Target, a DUF2835 family protein from Shewanellaceae: MEFTFSISVSAKQYLAFYQGAATHVDVIDDTGRHLQINARYFRSFVTVSGIQGRFKLTLDSNGSFIELNRL

Starting nanobody, numbered sequentially along the chain: EVQLQESGGGLVQAGGSLRLSCAASGSITDSNVVGWYRQAPGKQREVVAVIFIEDVTLYVDSVKGRFTISRDNAKNTVYLQMNSLKPEDTAVYYCNVDAFRDSDNDEWGKGTLVTVSS

Backbone model:
């Protein structure tokens, strides 16, 4: 299963995941589906401004995480 | 499994500096995410600074411009350079590696106490 979406998470918002106040990023994909994505999967895309851009999430047939790629 | 130990704390006057060390028992690389946290008396543990892949660093607003997180992978050590210290920075400081934690069980060390006097 593949999902494509845009995301904009500020540096302050991303640090909040390391505080433990939240664990998932909520997104709506390009087809209108609601996703809750574990914030740690974005850790290789973080910049000083947080995380912005377009991404593709790949899940297996059971809904388990396979990969997250920047488009 | 990587075990972490904090050191470098102490008593310092306001405006002073300290450098904290987070020594790892195993290898750490630029693919590990390491964070410094602190807990003041009667408060919840809070994130202070995190160093990410490719040495991207993020800081909470209260320490920006005063604190610098860095790492030396050859020494398996992450540092927190603390400058312009304030009494509000008084806390026990802890480090943690995100790459080794998938569960709700926190494996926190004893930490290192920083006391900033006015």
């Amino acid at each position: 299963m593949e999902f494509t979406f845009s995301i904009s998470v500020s540096a302050k918002q991303y640090l909040a995941f390391y505080q433990g106040a939240a664990t998932h990023v909520d997104v709506i994909d390009d087809t209108g589906r609601h996703l809750q994505i574990n914030a740690r999967y974005f850790r290789s895309f973080v910049t000083v401004s947080g995380i912005q851009g377009r991404f593709k999430l790949t899940l297996d047939s059971n809904g388990s995480f396979i990969e997250l790629n920047r488009l | 499994e990587v075990q972490l130990q904090e050191s470098g704390g102490g008593l310092v006057q306001a405006g002073g500096s300290l450098r904290l060390s987070c020594a790892a028992s195993g290898s750490i690389t630029d693919s590990n995410v390491v964070g410094w946290y602190r807990q003041a008396p009667g408060k919840q543990r809070e994130v202070v600074a995190v160093i990410f892949i490719e040495d991207v660093t993020l800081y909470v607003d209260s320490v920006k411009g005063r604190f610098t997180i860095s790492r030396d992978n050859a020494k398996n050590t992450v540092y927190l350079q603390m400058n312009s210290l304030k009494p509000e920075d008084t806390a026990v400081y802890y480090c943690n590696v995100d790459a080794f934690r998938d569960s709700d069980n926190d494996e926190w060390g004893k930490g290192t106490l920083v006391t900033v006097s006015s």

All structures and outcomes here were computed from models of the binding interface, not measured.

## Variant 1: E54R, L58Y

Both substitutions lay in the nanobody's CDR2, where E54 had no steady target contact and L58 rested against target A11, L15 and V48. The pair was predicted to be severely damaging, and the starting design remained the reference, the best design so far. The variant could not be placed reliably on the target, leaving no contacts to explain the result.

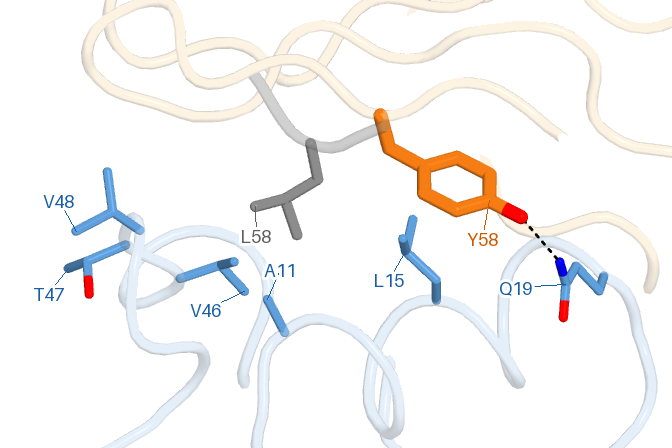
L58Y near target A11, L15 and V46 to V48, with the old side chain gray, the new one orange and target residues blue. Throughout, dashed lines are the polar contacts of just the one model drawn; a bond that most other predictions lack is treated as absent in the text.

## Variant 2: I53P, L58Y, D98E

L58Y was combined with substitutions at I53, which lay against target S44, and at D98 in CDR3, which grazed target R40. This variant scored far below the reference and was dropped. Its binding position was also uncertain, so no single substitution could be blamed.

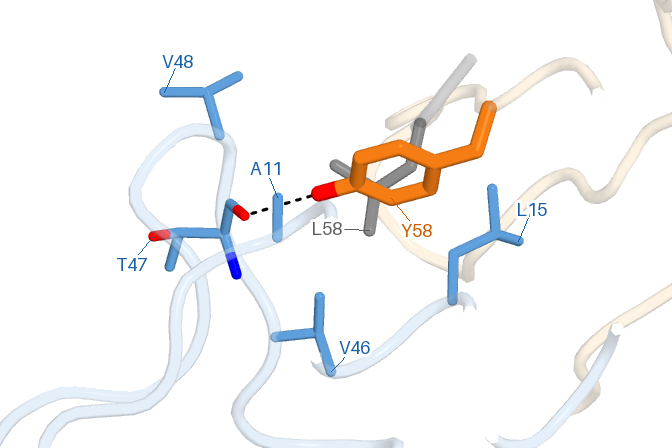
L58Y beside target A11, L15 and V46 to V48.

## Variant 3: D98E, F100L

Both changes were in CDR3, at the loosely engaged D98 and at F100, which made no lasting target contact. The variant was expected to be a stronger binder and became the reference.

E98 formed salt bridges with target R40 and R43 and a hydrogen bond to Y18. Glutamate's extra methylene probably brought its charge within reach of both arginines. The backbone of L100 also bonded to target R43, and binder D102 engaged target Y41, so the gain could not be assigned to E98 alone.

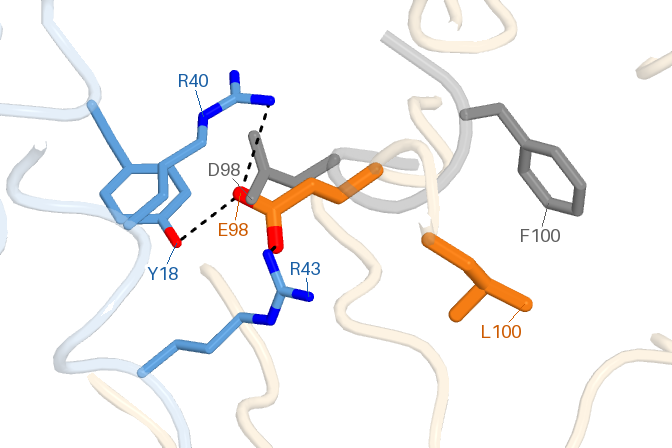
D98E and F100L with target Y18, R40 and R43.

## Variant 4: E98L, D106L

Leucine replaced two CDR3 acids: E98, which held target Y18, R40 and R43, and D106, which paired with R40. The change was computed to be highly unfavorable and was discarded. No dependable pose emerged, but stripping both negative charges from beside the arginines was a plausible cause.

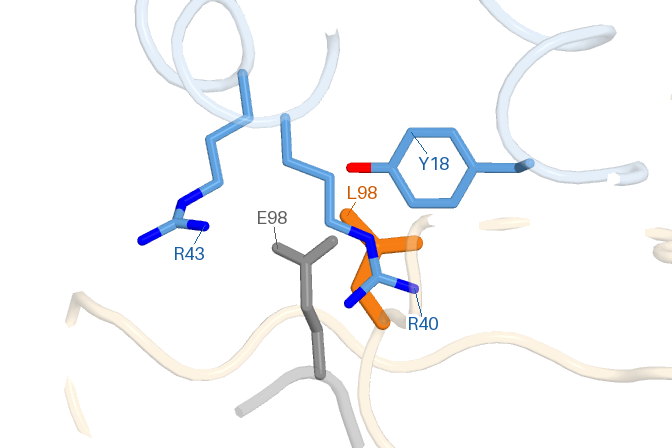
E98L overlaid on the reference pose, near target Y18, R40 and R43.

## Variant 5: V34L, D102W

V34 in CDR1 made no steady target contact, while D102 in CDR3 lay against target Y41 and hydrogen-bonded to it. The substitutions were predicted to be advantageous, and both entered the reference.

W102 gave up that hydrogen bond but spread across target R40, Y41, R43 and F65, and the backbone of binder A99 gained a bond to R43. The broad indole ring likely suited this mix of aromatic and arginine side chains. L34 still had no steady contact, though an indirect contribution was possible.

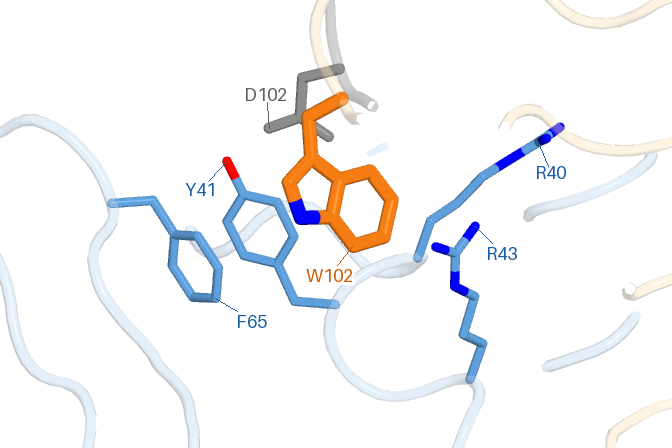
D102W among target R40, Y41, R43 and F65.

## Variant 6: E98D, W102L

This variant shrank both E98, the partner of target Y18, R40 and R43, and W102, which covered target R40, Y41, R43 and F65. It was expected to be a much weaker binder and was not kept.

Neither new residue held a steady contact. Binder L100 moved against target F17, Y18 and R40, while the backbone bonds to R43 and the salt bridge from binder D106 vanished. The right charge and a hydrophobic side chain were apparently insufficient without the reach.

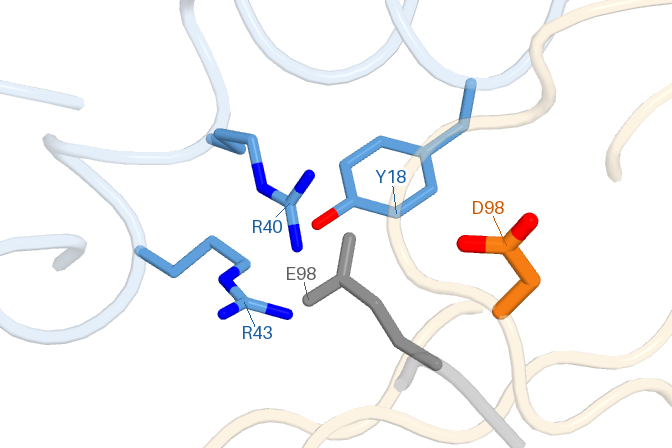
E98D near target Y18, R40 and R43.

## Variant 7: I53T, V56A, E98F

I53 touched target S44, V56 lay on the target loop at T47 and V48, and E98 paired with the two arginines. Replacing all three was expected to reduce affinity sharply, so the reference stood. The model found no convincing placement. Phenylalanine could not form salt bridges, but the CDR2 changes may also have mattered.

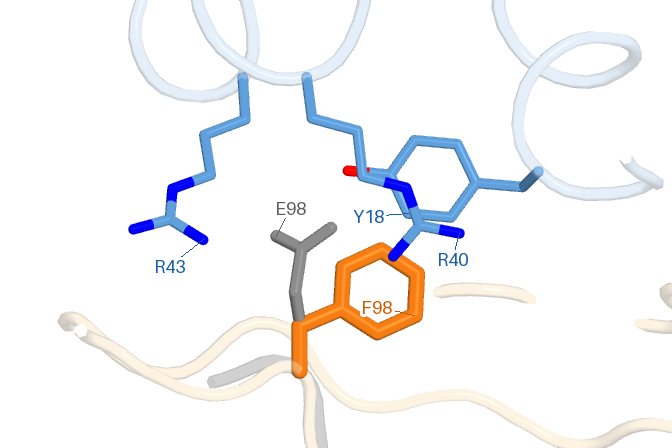
E98F superimposed on the reference pose, with target Y18, R40 and R43.

## Variant 8: F52W, L100G

F52 in CDR2 nestled among target Y14, Y18 and V46, and L100 bonded through its backbone to target R43. The variant scored far below the reference and was set aside. With the pose unresolved, crowding by tryptophan and loosening of CDR3 by glycine were only possible explanations.

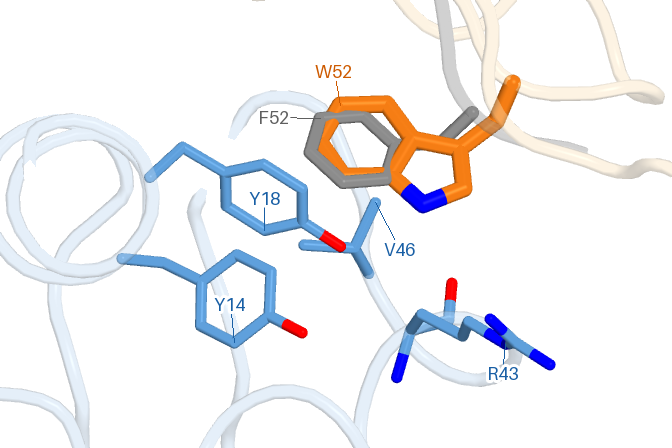
F52W overlaid on the reference pose, among target Y14, Y18, R43 and V46.

## Variant 9: I53P, E98D, W102D

Proline replaced I53 beside target S44, and aspartate replaced both E98 and W102 at the patch around target R40 and R43. The combination was computed to be unfavorable and was not carried forward.

P53 only brushed target R43 and S44, D98 had no steady partner, and D102 grazed R40. As in variant 6, binder L100 shifted toward target F17 and Y18 and the backbone bonds to R43 disappeared, suggesting that CDR3 needed the longer side chains to hold its position.

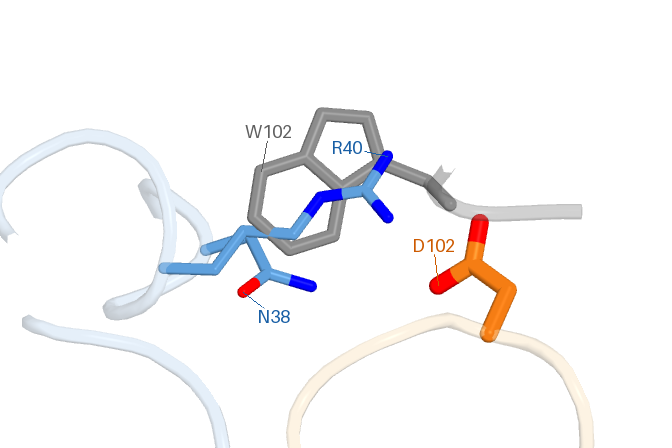
W102D near target N38 and R40, with the old binder laid onto the new pose.

## Variant 10: F52Y, E98Q

F52, set among target Y14, Y18 and V46, gained a hydroxyl, and E98, paired with target R40 and R43, lost its charge. These substitutions were predicted to be very damaging and were rejected. No trustworthy pose was obtained. Glutamine kept the length of glutamate, hinting that charge mattered too, although F52Y could have contributed.

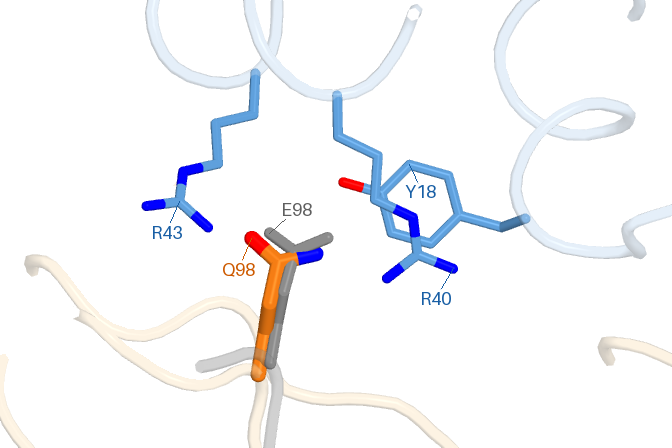
E98Q placed on the reference pose, beside target Y18, R40 and R43.

## Variant 11: L58G, D106N

L58 touched target A11 and L15, and D106 formed a salt bridge with target R40. The variant was expected to be a far weaker binder, leaving the reference unchanged. Its placement was uncertain, but losing both a hydrophobic side chain and a charge pair could account for the drop.

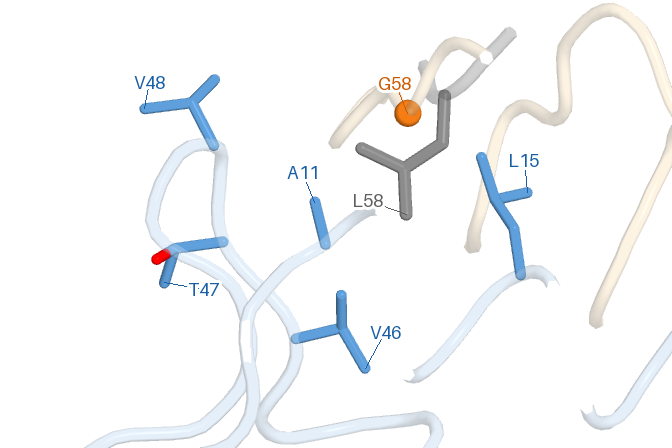
L58G near target A11, L15 and V46 to V48.

## Variant 12: F52V, V56A

Two CDR2 side chains were trimmed: F52, against target Y14, Y18 and V46, and V56, against target T47 and V48. This was computed to be strongly unfavorable and was abandoned. The complex was not modelled with confidence; the smaller residues may have left this largely hydrophobic surface underfilled.

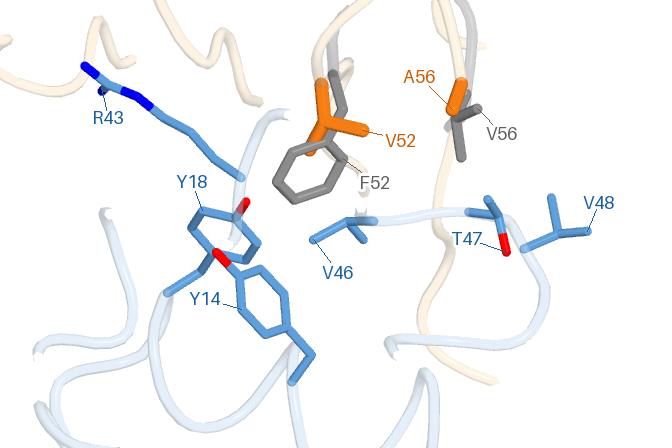
F52V and V56A with target Y14, Y18, R43 and V46 to V48.

## Variant 13: V33E, E98Q, W102E

V33 in CDR1 touched target Y18 and R43, close to the salt bridges of E98 and the surface covered by W102. Changing all three was expected to reduce affinity greatly, and none was retained.

E33 hydrogen-bonded to target Y18, and E102 to target N38 and Y41, while Q98 kept only its packing against Y18. Neither new acid formed a salt bridge, and the added hydrogen bonds apparently could not repay the lost charge pairs and ring contacts.

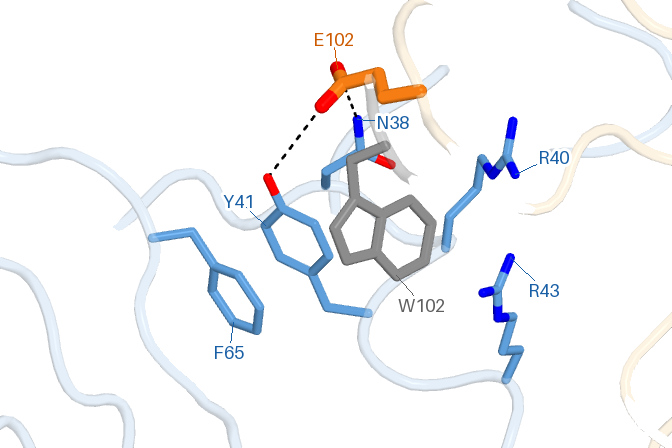
W102E near target N38, R40, Y41, R43 and F65.

## Variant 14: V56A, W102D

V56, on target T47 and V48, was shortened, and W102, on target R40, Y41, R43 and F65, reverted to aspartate. The variant scored below the reference and was dropped.

A56 touched target V46 and T47, and D102 recovered its hydrogen bond and packing with Y41 alone. The result supported a preference for broad coverage at 102, although V56A may have shared the cost.

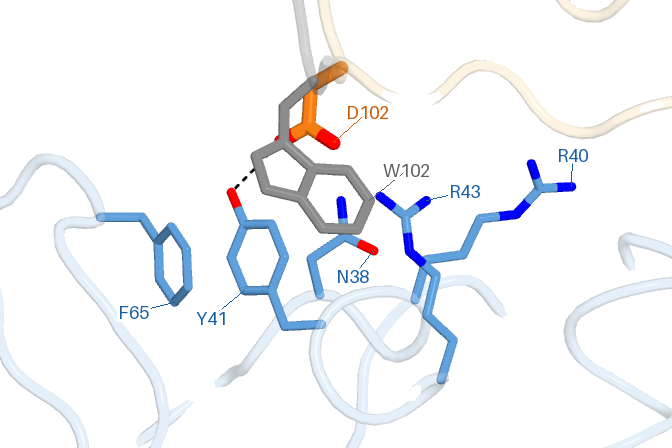
W102D with target N38, R40, Y41, R43 and F65.

## Variant 15: I53P, E54R, L58Y

Three CDR2 positions changed: I53 beside target S44, E54 with no steady contact, and L58 on target A11 and L15. Together they were expected to enhance affinity, and this variant became the reference.

Y58 packed against target A11, Y14, L15 and V46 and hydrogen-bonded to the backbone of T47 and G50. R54 bonded to the target backbone at S44 and V46, while P53 made only glancing contact. Both larger side chains seemed suited to the target loop's exposed backbone. The same two substitutions had scored poorly in variant 1, so their benefit probably depended on proline shaping CDR2, on the substitutions adopted since, or on both.

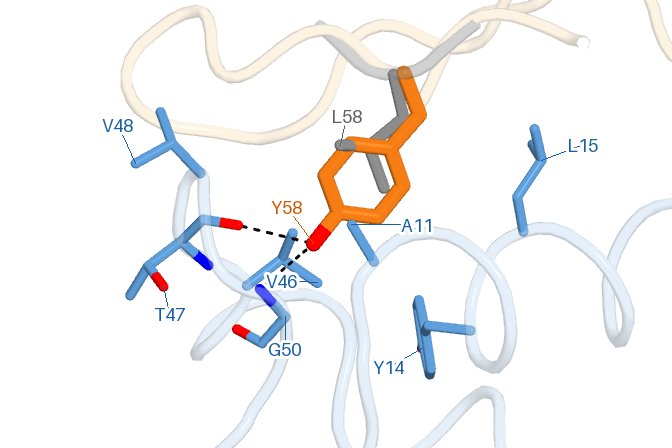
L58Y among target A11, Y14, L15, V46 to V48 and G50.

## Variant 16: F52L, Y59F

F52 sat among target Y14, Y18 and V46, whereas Y59 merely skimmed target L15. The pair was predicted to be highly damaging and was discarded.

L52 kept Y14 and V46 and reached target R43, but lost Y18. F59 still skimmed L15. Binder framework residues R45 and V47 also lost their backbone bonds to target Q19, suggesting that the phenyl ring at 52 had helped seat the whole nanobody.

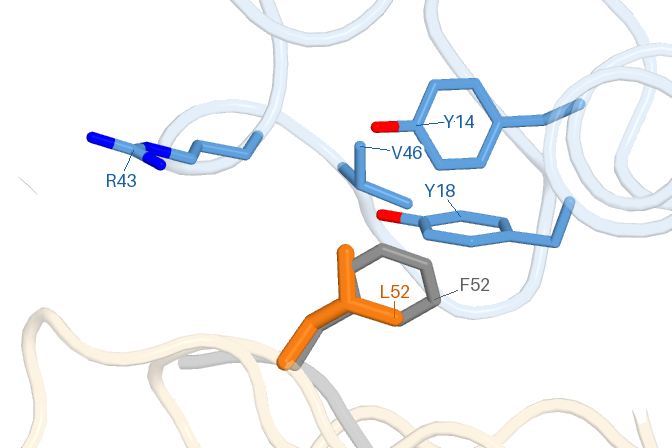
F52L beside target Y14, Y18, R43 and V46.

## Variant 17: R54K, A99Q

R54 bonded to the target backbone at S44 and V46, and the backbone of A99 bonded to target R43. The variant scored far below the reference, which was retained.

Q99 preserved its backbone bond, but K54 hardly reached S44, and binder W102 lost contact with R43. Lysine kept the charge yet lacked arginine's spread of hydrogen-bond donors, the likeliest explanation, though A99Q was not tested alone.

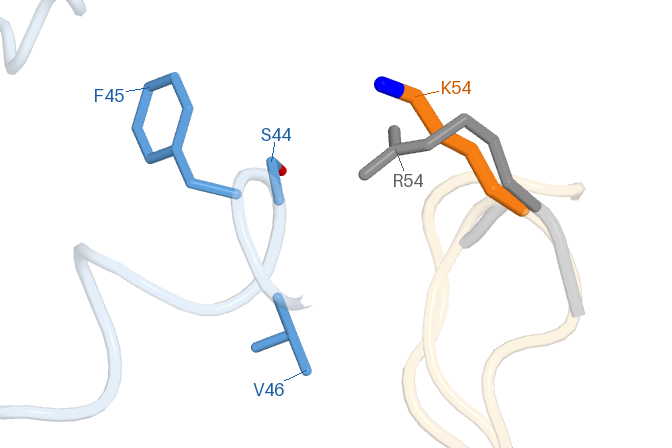
R54K near target S44, F45 and V46.

## Variant 18: R54Y, E98D, D106E

Tyrosine replaced R54 at the backbone of target S44 and V46, while E98 and D106, both partners of target R40, swapped lengths. The result was expected to be a much weaker binder and was not adopted. No reliable pose revealed why, but conserving charge in CDR3 had not been enough to protect this combination.

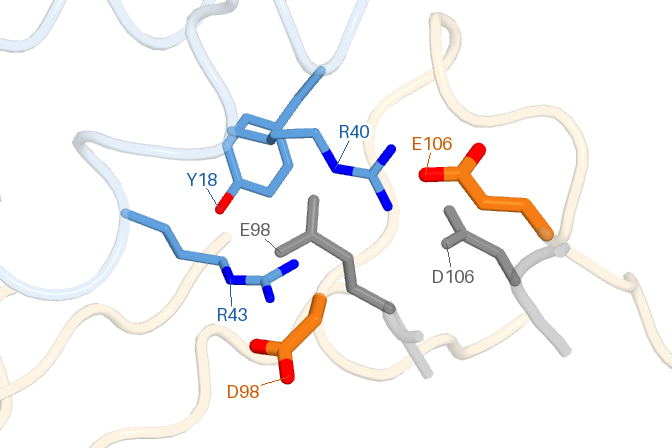
E98D and D106E with target Y18, R40 and R43.

## The final design and the target's preferences

Variant 15 was the overall best, with a confidently modelled interface, and was predicted to be a far stronger binder than the start. It carried V34L, I53P, E54R, L58Y, D98E, F100L and D102W.

Final sequence: EVQLQESGGGLVQAGGSLRLSCAASGSITDSNVLGWYRQAPGKQREVVAVIFPRDVTYYVDSVKGRFTISRDNAKNTVYLQMNSLKPEDTAVYYCNVEALRWSDNDEWGKGTLVTVSS

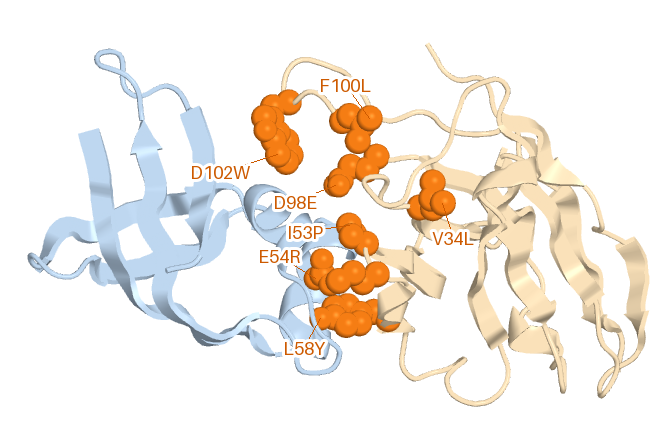
The final complex, with the target pale blue, the binder pale orange and side chains that differ from the start as orange spheres.

At the target's R40 and R43, the predictions favored glutamate at binder position 98, aspartate at 106 and a broad tryptophan at 102 extending to target Y41 and F65. The backbone of binder residues 99 and 100 added bonds to R43.

On the target surface from A11 to Y18 and the loop from V46 to G50, they favored phenylalanine at binder 52, valine at 56, and tyrosine at 58 together with proline at 53 and a backbone-bonding arginine at 54. Binder V33 and V50 supplied further packing, while framework R45 and V47 held target Q19 and D61 paired with target K12.

The predictions argued against shortening or neutralizing E98, shrinking W102 or V56, and replacing F52, R54 or D106, even with similar residues. Because every variant combined substitutions, these preferences were best read as belonging to this particular set of neighbors.